How can an antibody cover a surface where aromatic rings and prolines lie among charged side chains? It must shield the greasy patches from water without leaving buried charges unpaired. That is the problem posed here by a cupin type-2 domain-containing protein.

Target sequence: MQASIKKLNLEDEFYTPEQCFIIEQSNSGDDPDVSIARARVEPGVTTRWHRLVGTVERYVIIQGLGRVEVGSLLPQEVAPGDIVLIPPECRQRIANIGSEDLIFLAICTPRFSDAVYFDIEDHSKGLA

Starting antibody Fv: VH: EVTLKESGPALVKPTQTLTLTCTFSGFSLTETFMVAGWIRQPPGKALEWLANINRNDEKDYNPSLKNRLTISKDTSKNQVVLTMTNMDPVDTATYYCARSLYGDRDVWGQGTMVTVSS VL: DIQMTQSPSSLSASVGDRVTITCLASEDVRNVLAWYQQKPGKAPKLLIKAADILQSGVPSRFSGSGSGTDYTLTISSLQPEDFATYYCQQSFSDTRTFGGGTKVEIK

Co-folded model of the target and the binder:
């Protein structure tokens, strides 16, 4: 990896089947140990239950008010400055319970790959 | 319905460059966390991964073949292209294109047989 | 480059038998491992993803297990349509590697 500055470009944003908008701010083979994405969830939306295999994910809340559900923890509200730590294999979802966009950084170690993401909405009812 | 179809020559002479095209139907190369790739299988032998390309044009190659392989995509034609230089009879195989999709889909083309001989 | 070693390379079994196929990785692949079924003249078909998640539409007699470097595909009650070659593939590294394959033949 060489030193560089990656500028945020809102035109790079895309919608996902998880029901959120993503910008992959840094995710390349040059930096295999970590990826950083910006996630945006519209008011009233809850992302689908999912898990990452072999990959730790961390949310860093930047804007808005969310309710997060991770593993067997009771649902908890999160606000700017809060951090959610999500172990590998651990089910997760987050809801925007505020009136403005919920924006957070999703930080994965190692870097996020499509091979590790699994939607588990139909399997998650036993622990909620 | 999502389908993938490989096209290209069935016969190539040694030292020539092979160009294979994979055409996607029912799905756009731009809409999701898509990874497209090429896999080959010599007659009676195991699957061998060749190359991947993702939505962001990041590319990964089989290290033993990377000096011979180039993968690219044309989103306007909904196509992924593999180029393999300096073909040899040992490269005779069925060549498959395949897609991995964010959200648990895995779709393969039916494959195209490429024979390398004089 | 992560090497994948499958065993056995072939086996014969009767309808109704329990069949077990193993895949050993040269390094930890953190459960980012898939199993494929390939019938003669056909493209491979995904059976198991993330080591233990069954792909939609795949019969429940198929299951995957394991972690780290050791992974297993199990067919709990072999059926006539299960004649095929089975492959594992790791996708933890950027150089996605297949195993050598296991041919399953019915007696």
């Amino acid at each position: 990896m060489q030193a560089s500055i990656k500028k945020l470009n809102l035109e790079d944003e895309f919608y996902t089947p998880e029901q959120c908008f993503i910008i992959e701010q840094s995710n390349s083979g040059d930096d295999p140990d970590v990826s950083i994405a910006r996630a945006r969830v519209e008011p009233g939306v809850t992302t689908r239950w999912h898990r990452l295999v072999g990959t730790v994910e961390r949310y860093v809340i930047i804007q808005g008010l969310g309710r997060v559900e991770v593993g067997s923890l009771l649902p908890q509200e999160v606000a700017p400055g809060d951090i959610v730590l999500i172990p590998p294999e651990c089910r997760q979802r987050i809801a925007n319970i505020g009136s403005e966009d919920l924006i957070f950084l999703a930080i994965c170690t190692p870097r996020f790959s499509d091979a590790v993401y699994f939607d588990i909405e139909d399997h998650s009812k036993g622990l909620a | 319905e999502v389908t993938l179809k490989e096209s290209g020559p069935a016969l190539v002479k040694p030292t020539q460059t092979l160009t294979l095209t994979c055409t996607f139907s029912g799905f756009s190369l731009t809409e999701t966390f898509m990874v497209a790739g090429w896999i080959r299988q010599p007659p009676g032998k195991a699957l061998e991964w060749l190359a991947n390309i993702n939505r962001n044009d990041e590319k990964d190659y089989n290290p033993s073949l990377k000096n011979r392989l180039t993968i690219s995509k044309d989103t306007s034609k909904n196509q992924v292209v593999l180029t393999m230089t300096n073909m040899d009879p040992v490269d005779t195989a069925t060549y498959y294109c395949a897609r991995s999709l964010y959200g648990d889909r895995d779709v393969w083309g039916q494959g195209t047989m490429v024979t390398v001989s004089s | 480059d992560i090497q994948m070693t499958q065993s056995p390379s072939s086996l014969s079994a009767s309808v109704g038998d329990r069949v077990t196929i193993t895949c050993l990785a040269s390094e930890d692949v953190r459960n980012v491992l898939a199993w494929y079924q390939q019938k003669p003249g056909k493209a491979p078909k995904l059976l198991i993803k993330a080591a233990d998640i069954l792909q939609s539409g795949v019969p429940s007699r198929f299951s995957g297990s394991g972690s780290g470097t050791d992974y297993t595909l199990t067919i709990s009650s072999l059926q006539p349509e299960d004649f095929a070659t089975y492959y594992c593939q790791q996708s933890f590294s950027d150089t996605r590697t297949f195993g050598g394959g296991t041919k399953v033949e019915i007696k």

All structures and binding outcomes here are computed predictions, not measurements. Numbering is sequential along each chain. Binder residues are marked heavy or light, and all others belong to the target.

Q: Trial 1 combines heavy R55M in CDR-H2, where arginine grazes F14, with light R30F in CDR-L1, where arginine rests on G54. Is the starting design's predicted affinity intact?

A: No, predicted affinity drops, and the start remains the running best. No reliable pose emerges, so contacts cannot explain the loss.

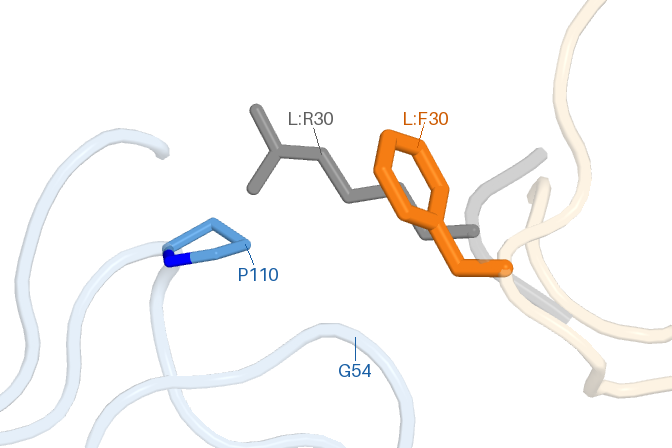
Light R30F near G54 and P110, with the old side chain gray, the new one orange and target residues blue. Each close-up shows one of several predicted models, with close polar atoms joined by dashes; the text counts only contacts that most of the models share.

Q: Trial 2 makes heavy F33Y in CDR-H1, light K49T in the framework and light D94F in CDR-L3. The old residues respectively touch F112, touch F118 and form a salt bridge with R111. Would I regret ordering this?

A: No, predicted binding improves greatly, and all three are kept. Heavy Y33 reaches F14, T16, E24 and D114 as well as F112, light T49 retains F118, and light F94 lies against R111 and S113. Heavy G103 also gains backbone-to-backbone hydrogen bonds with D114 and Y117. Broader packing and backbone pairing probably help, though no substitution can be credited alone.

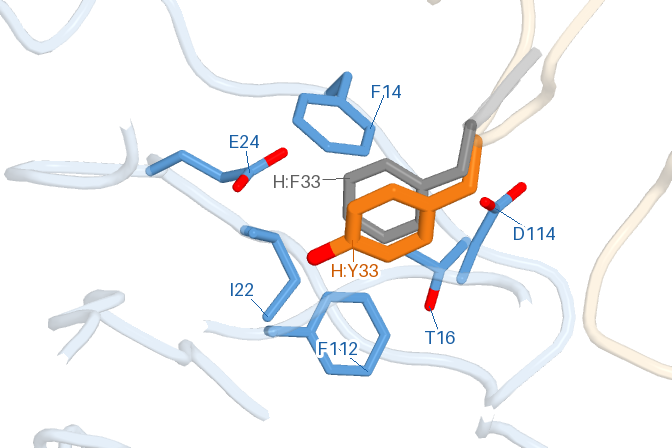
Heavy F33Y among F14, T16, E24, F112 and D114.

Q: Trial 3 makes heavy N56Q and heavy E58Q in CDR-H2, plus light F94Y. The asparagine hydrogen-bonds to E24, the glutamate pairs with R111 and contacts S28 and G29, and the phenylalanine covers R111 and S113. Does the modelled complex tighten or loosen?

A: It loosens in the model. Heavy Q56 moves to F14, heavy Q58 bonds to the N27 backbone, and light Y94 adds a bond to the R111 backbone. These apparently fail to replace the lost polar pairings.

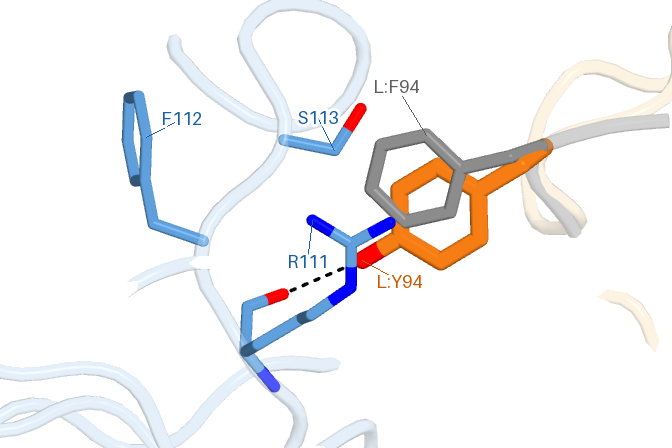
Light F94Y beside R111, F112 and S113.

Q: Trial 4 makes light A50I and light S56I in CDR-L2. The alanine sits against V53 and F118, while the serine has no lasting contact. Is this an improvement?

A: No, a large predicted regression, with no dependable pose. Isoleucine may be too bulky for the alanine's place, although the pair is not separated.

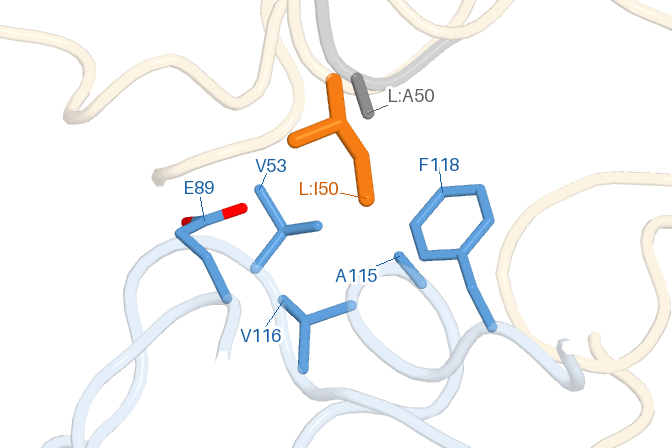
Light A50I laid onto the earlier design's pose, near V53, V116 and F118.

Q: Trial 5 makes only light T49Y, replacing a threonine that touches F118. What does this do to binding?

A: It impairs predicted binding. Tyrosine still meets F118, but neighbouring light A50 loses V53, suggesting that the larger ring disturbs the local fit.

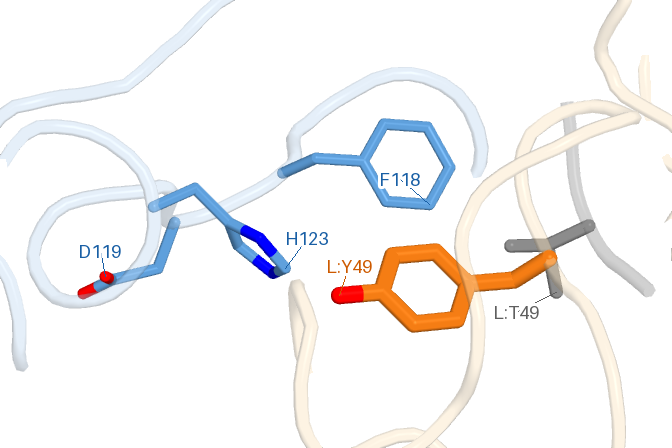
Light T49Y near F118, D119 and H123.

Q: Trial 6 makes light S91L in CDR-L3, where serine only brushes A115. Could you advise whether this weakens or strengthens the grip?

A: It strengthens the predicted grip and joins the running best. Leucine settles against A115, plausibly giving that methyl group a better nonpolar partner. Heavy V35 replaces heavy Y33 against D114, and the gain comes despite heavy E58 losing its salt bridge to R111.

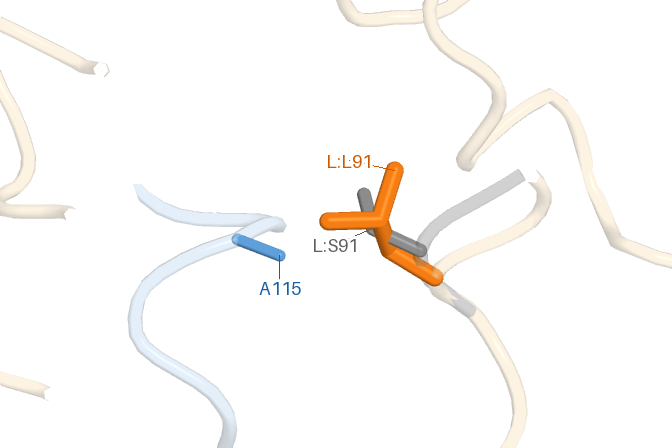
Light S91L beside A115.

Q: Trial 7 pairs heavy E58Y with light V32F in CDR-L1. The glutamate now rests on S28, and the valine on V53 and V116. Does affinity hold?

A: No, predicted affinity falls sharply, and the pose is uncertain. Phenylalanine may crowd the two target valines, but either substitution could be responsible.

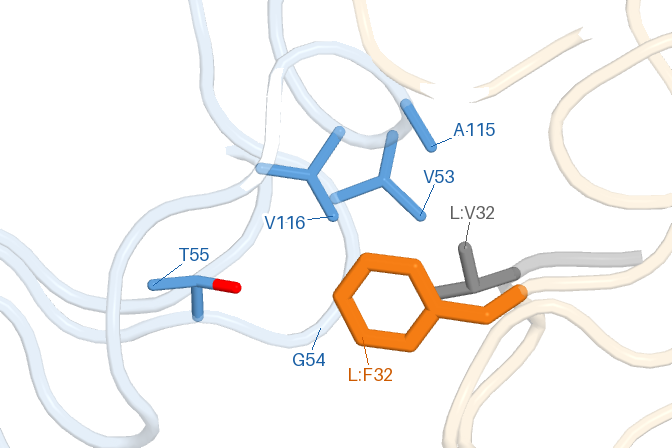
Light V32F laid onto the earlier design's pose, near V53, A115 and V116.

Q: Trial 8 makes heavy E58L, again at the S28 contact, and heavy R105Y in CDR-H3, where arginine has no regular target partner. Is this an order I'd regret?

A: Probably, since predicted binding gets much worse. Without a trustworthy pose, the cause stays open.

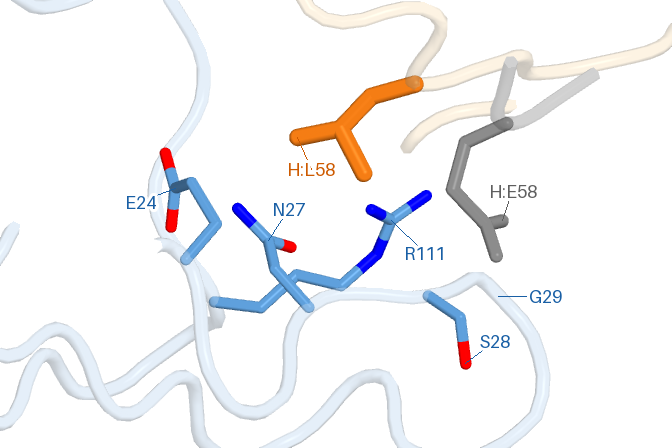
Heavy E58L near S28, G29 and R111.

Q: Trial 9 makes heavy Y102R in CDR-H3 and light F92R in CDR-L3. The tyrosine lies against P17 and Y117, and the phenylalanine against P110. Is the modelled complex tighter or looser?

A: It is predicted to be looser. The arginines keep Y117 and P110, but heavy R102 misses P17, and heavy Y33 trades F14 and E24 for a hydrogen bond to E18. Aromatic faces stack well on proline rings, and flexible, charged side chains are probably poor stand-ins.

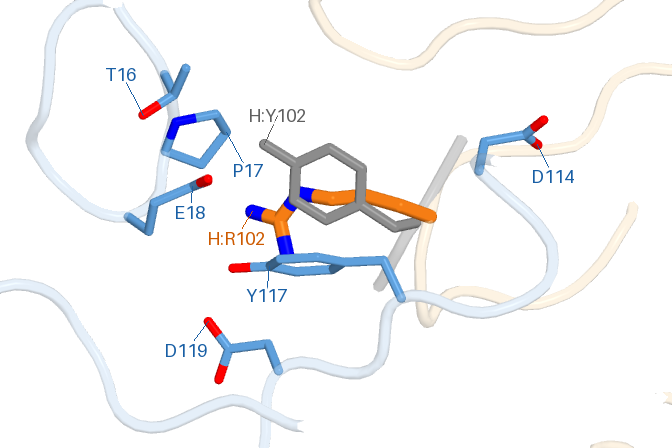
Heavy Y102R near P17, D114 and Y117.

Q: Trial 10 makes heavy T32F and heavy Y33G in CDR-H1, plus heavy R105I. The threonine touches P17, the tyrosine meets F14, E24 and F112, and the arginine has no stable contact. Does this variant bind better?

A: No, it is a predicted regression, in a different pose. Heavy F32 covers F14, T16 and F112, the heavy G33 backbone bonds to D114, and heavy I105 remains unengaged. The new ring partly takes over the old ring's patch, perhaps at the cost of shifting the binder.

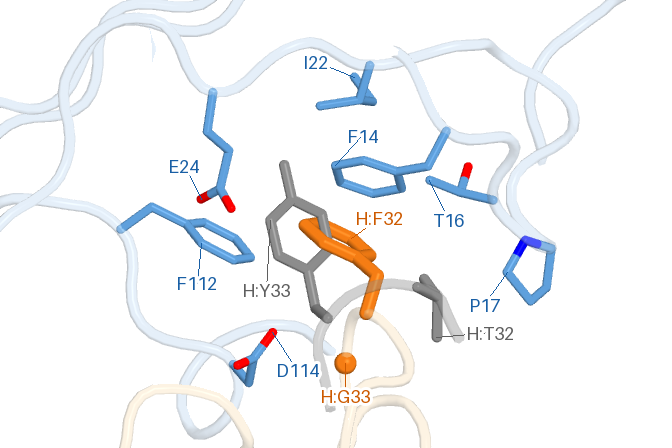
Heavy T32F and heavy Y33G near F14, T16, F112 and D114.

Q: Trial 11 pairs heavy Y33G with light I53D in CDR-L2, replacing the tyrosine on F14, E24 and F112 and an isoleucine on F118. What happens to binding?

A: Predicted binding is enhanced, and both are kept. Light D53 forms a salt bridge with R51, while heavy G33 just grazes D114. Heavy T32 bonds to the Y15 backbone, heavy Y102 reaches D114, and heavy E58 regains R111. The new charge pair and a resettled loop may both contribute, but neither substitution is tested alone.

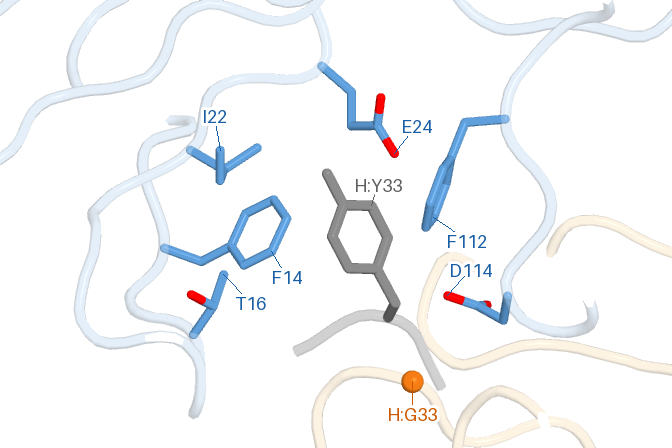
Heavy Y33G near F14, E24, F112 and D114.

Q: Trial 12 makes heavy M34F in CDR-H1, light R30K and light T49Y. The old residues respectively brush D114, touch G54 and touch F118. Could you tell me whether the grip weakens or strengthens?

A: The predicted grip weakens greatly. Both light positions keep their partners, but heavy F34 finds none. Heavy T32 loses P17, heavy E58 its salt bridge, and heavy G103 its bond to Y117, suggesting disruption across the heavy loops. Light T49Y, unfavorable alone, may share the blame.

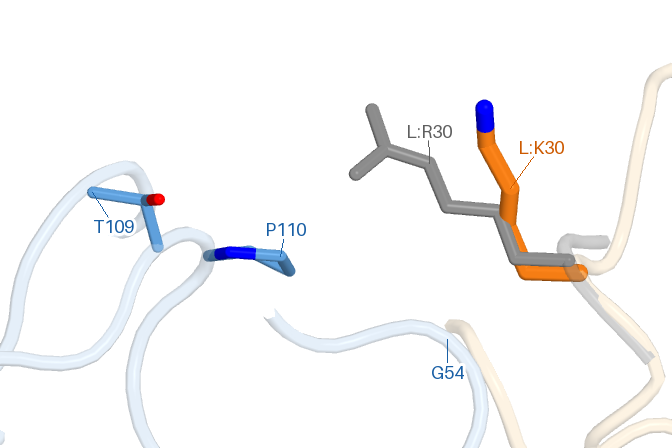
Light R30K near G54, T109 and P110.

Q: Trial 13 makes heavy E58Y alone, with the glutamate now paired to R111. Does this leave affinity intact?

A: No, computed affinity drops. Tyrosine only skims N27, so losing the acidic partner for R111 is the likely cost.

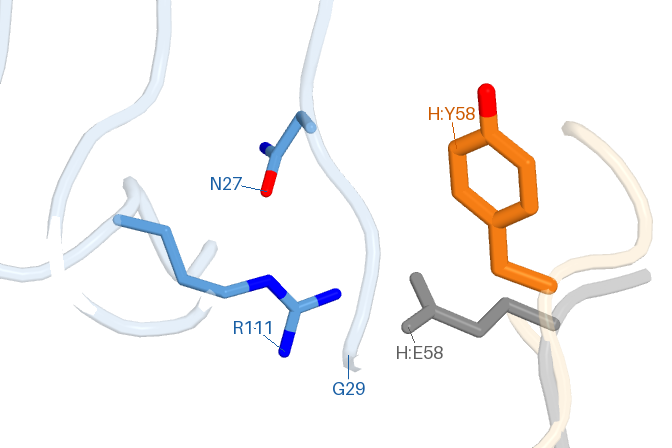
Heavy E58Y near N27, G29 and R111.

Q: Trial 14 makes light R30G, removing the side chain that rests on G54. Would I regret ordering it?

A: Not really. Predicted binding is about the same, and the running best keeps arginine. Glycine bonds backbone to backbone with G54, light N31 bonds to E89, and light F92 reaches G54, which may offset the lost packing.

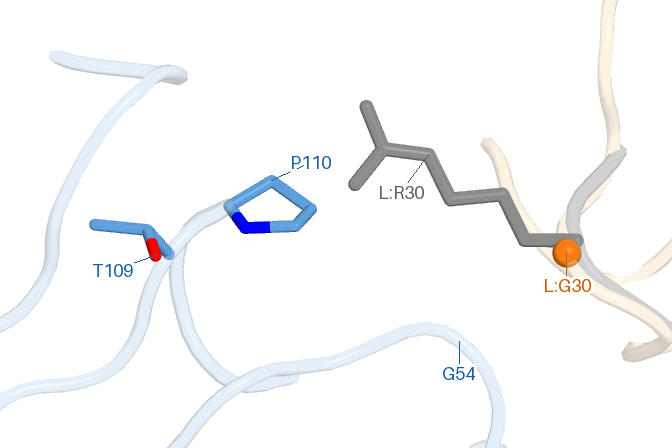
Light R30G near G54, T109 and P110.

Q: Trial 15 makes heavy G103N in CDR-H3 and light R30M. The glycine pairs with the backbones of D114 and Y117, and the arginine touches G54. Does the modelled complex tighten or loosen?

A: It loosens greatly in the model. Light M30 retains G54. Heavy N103 touches A115 and F118 and bonds to the A115 backbone, but the original backbone pairing is gone. Since light position 30 tolerates glycine, the likelier cause is a side chain obstructing the close approach of CDR-H3.

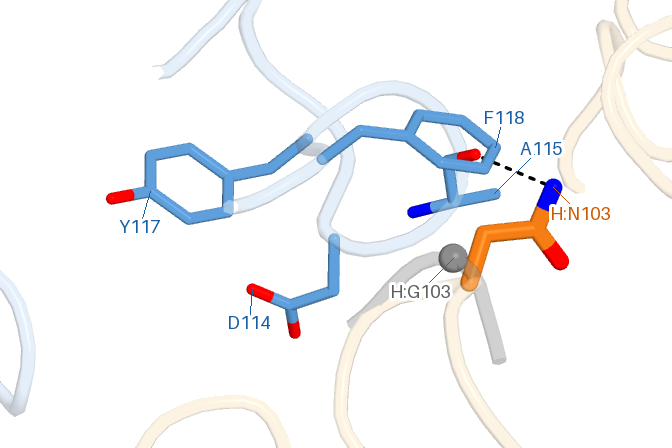
Heavy G103N among D114, A115, Y117 and F118.

The overall best is the trial 11 design, carrying heavy F33G (by way of tyrosine), light K49T, light I53D, light S91L and light D94F. It is predicted to bind far better than the start, with a confidently modelled interface.

Final sequence: VH: EVTLKESGPALVKPTQTLTLTCTFSGFSLTETGMVAGWIRQPPGKALEWLANINRNDEKDYNPSLKNRLTISKDTSKNQVVLTMTNMDPVDTATYYCARSLYGDRDVWGQGTMVTVSS VL: DIQMTQSPSSLSASVGDRVTITCLASEDVRNVLAWYQQKPGKAPKLLITAADDLQSGVPSRFSGSGSGTDYTLTISSLQPEDFATYYCQQLFSFTRTFGGGTKVEIK

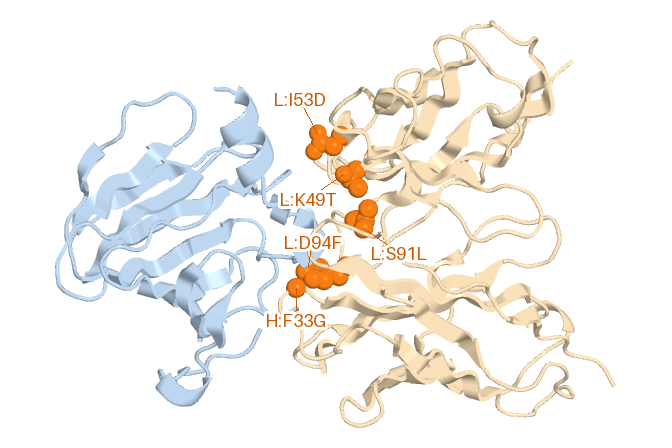
The final complex, with the target pale blue, the binder pale orange and side chains that differ from the start as orange spheres.

The predictions favor a close fit along the target stretch from P110 to F118. Heavy G103 supplies backbone pairing with D114 and Y117, and light L91 gives A115 a nonpolar neighbour. Aromatic rings suit heavy 102 against P17 and Y117, light 92 against P110, and light 94 against R111 and S113. Acidic side chains at heavy 58 and light 53 answer R111 and R51, while heavy T32, beside heavy G33, holds the segment from F14 to P17.

Around V53, V116 and F118, the predictions favor compact residues: light V32, light T49 and light A50. They argue against adding bulk there, swapping the proline-facing rings for arginine, removing the acid at heavy 58 or giving heavy 103 a side chain. Of these warnings, only those for light 49 and heavy 58 rest on substitutions tested alone.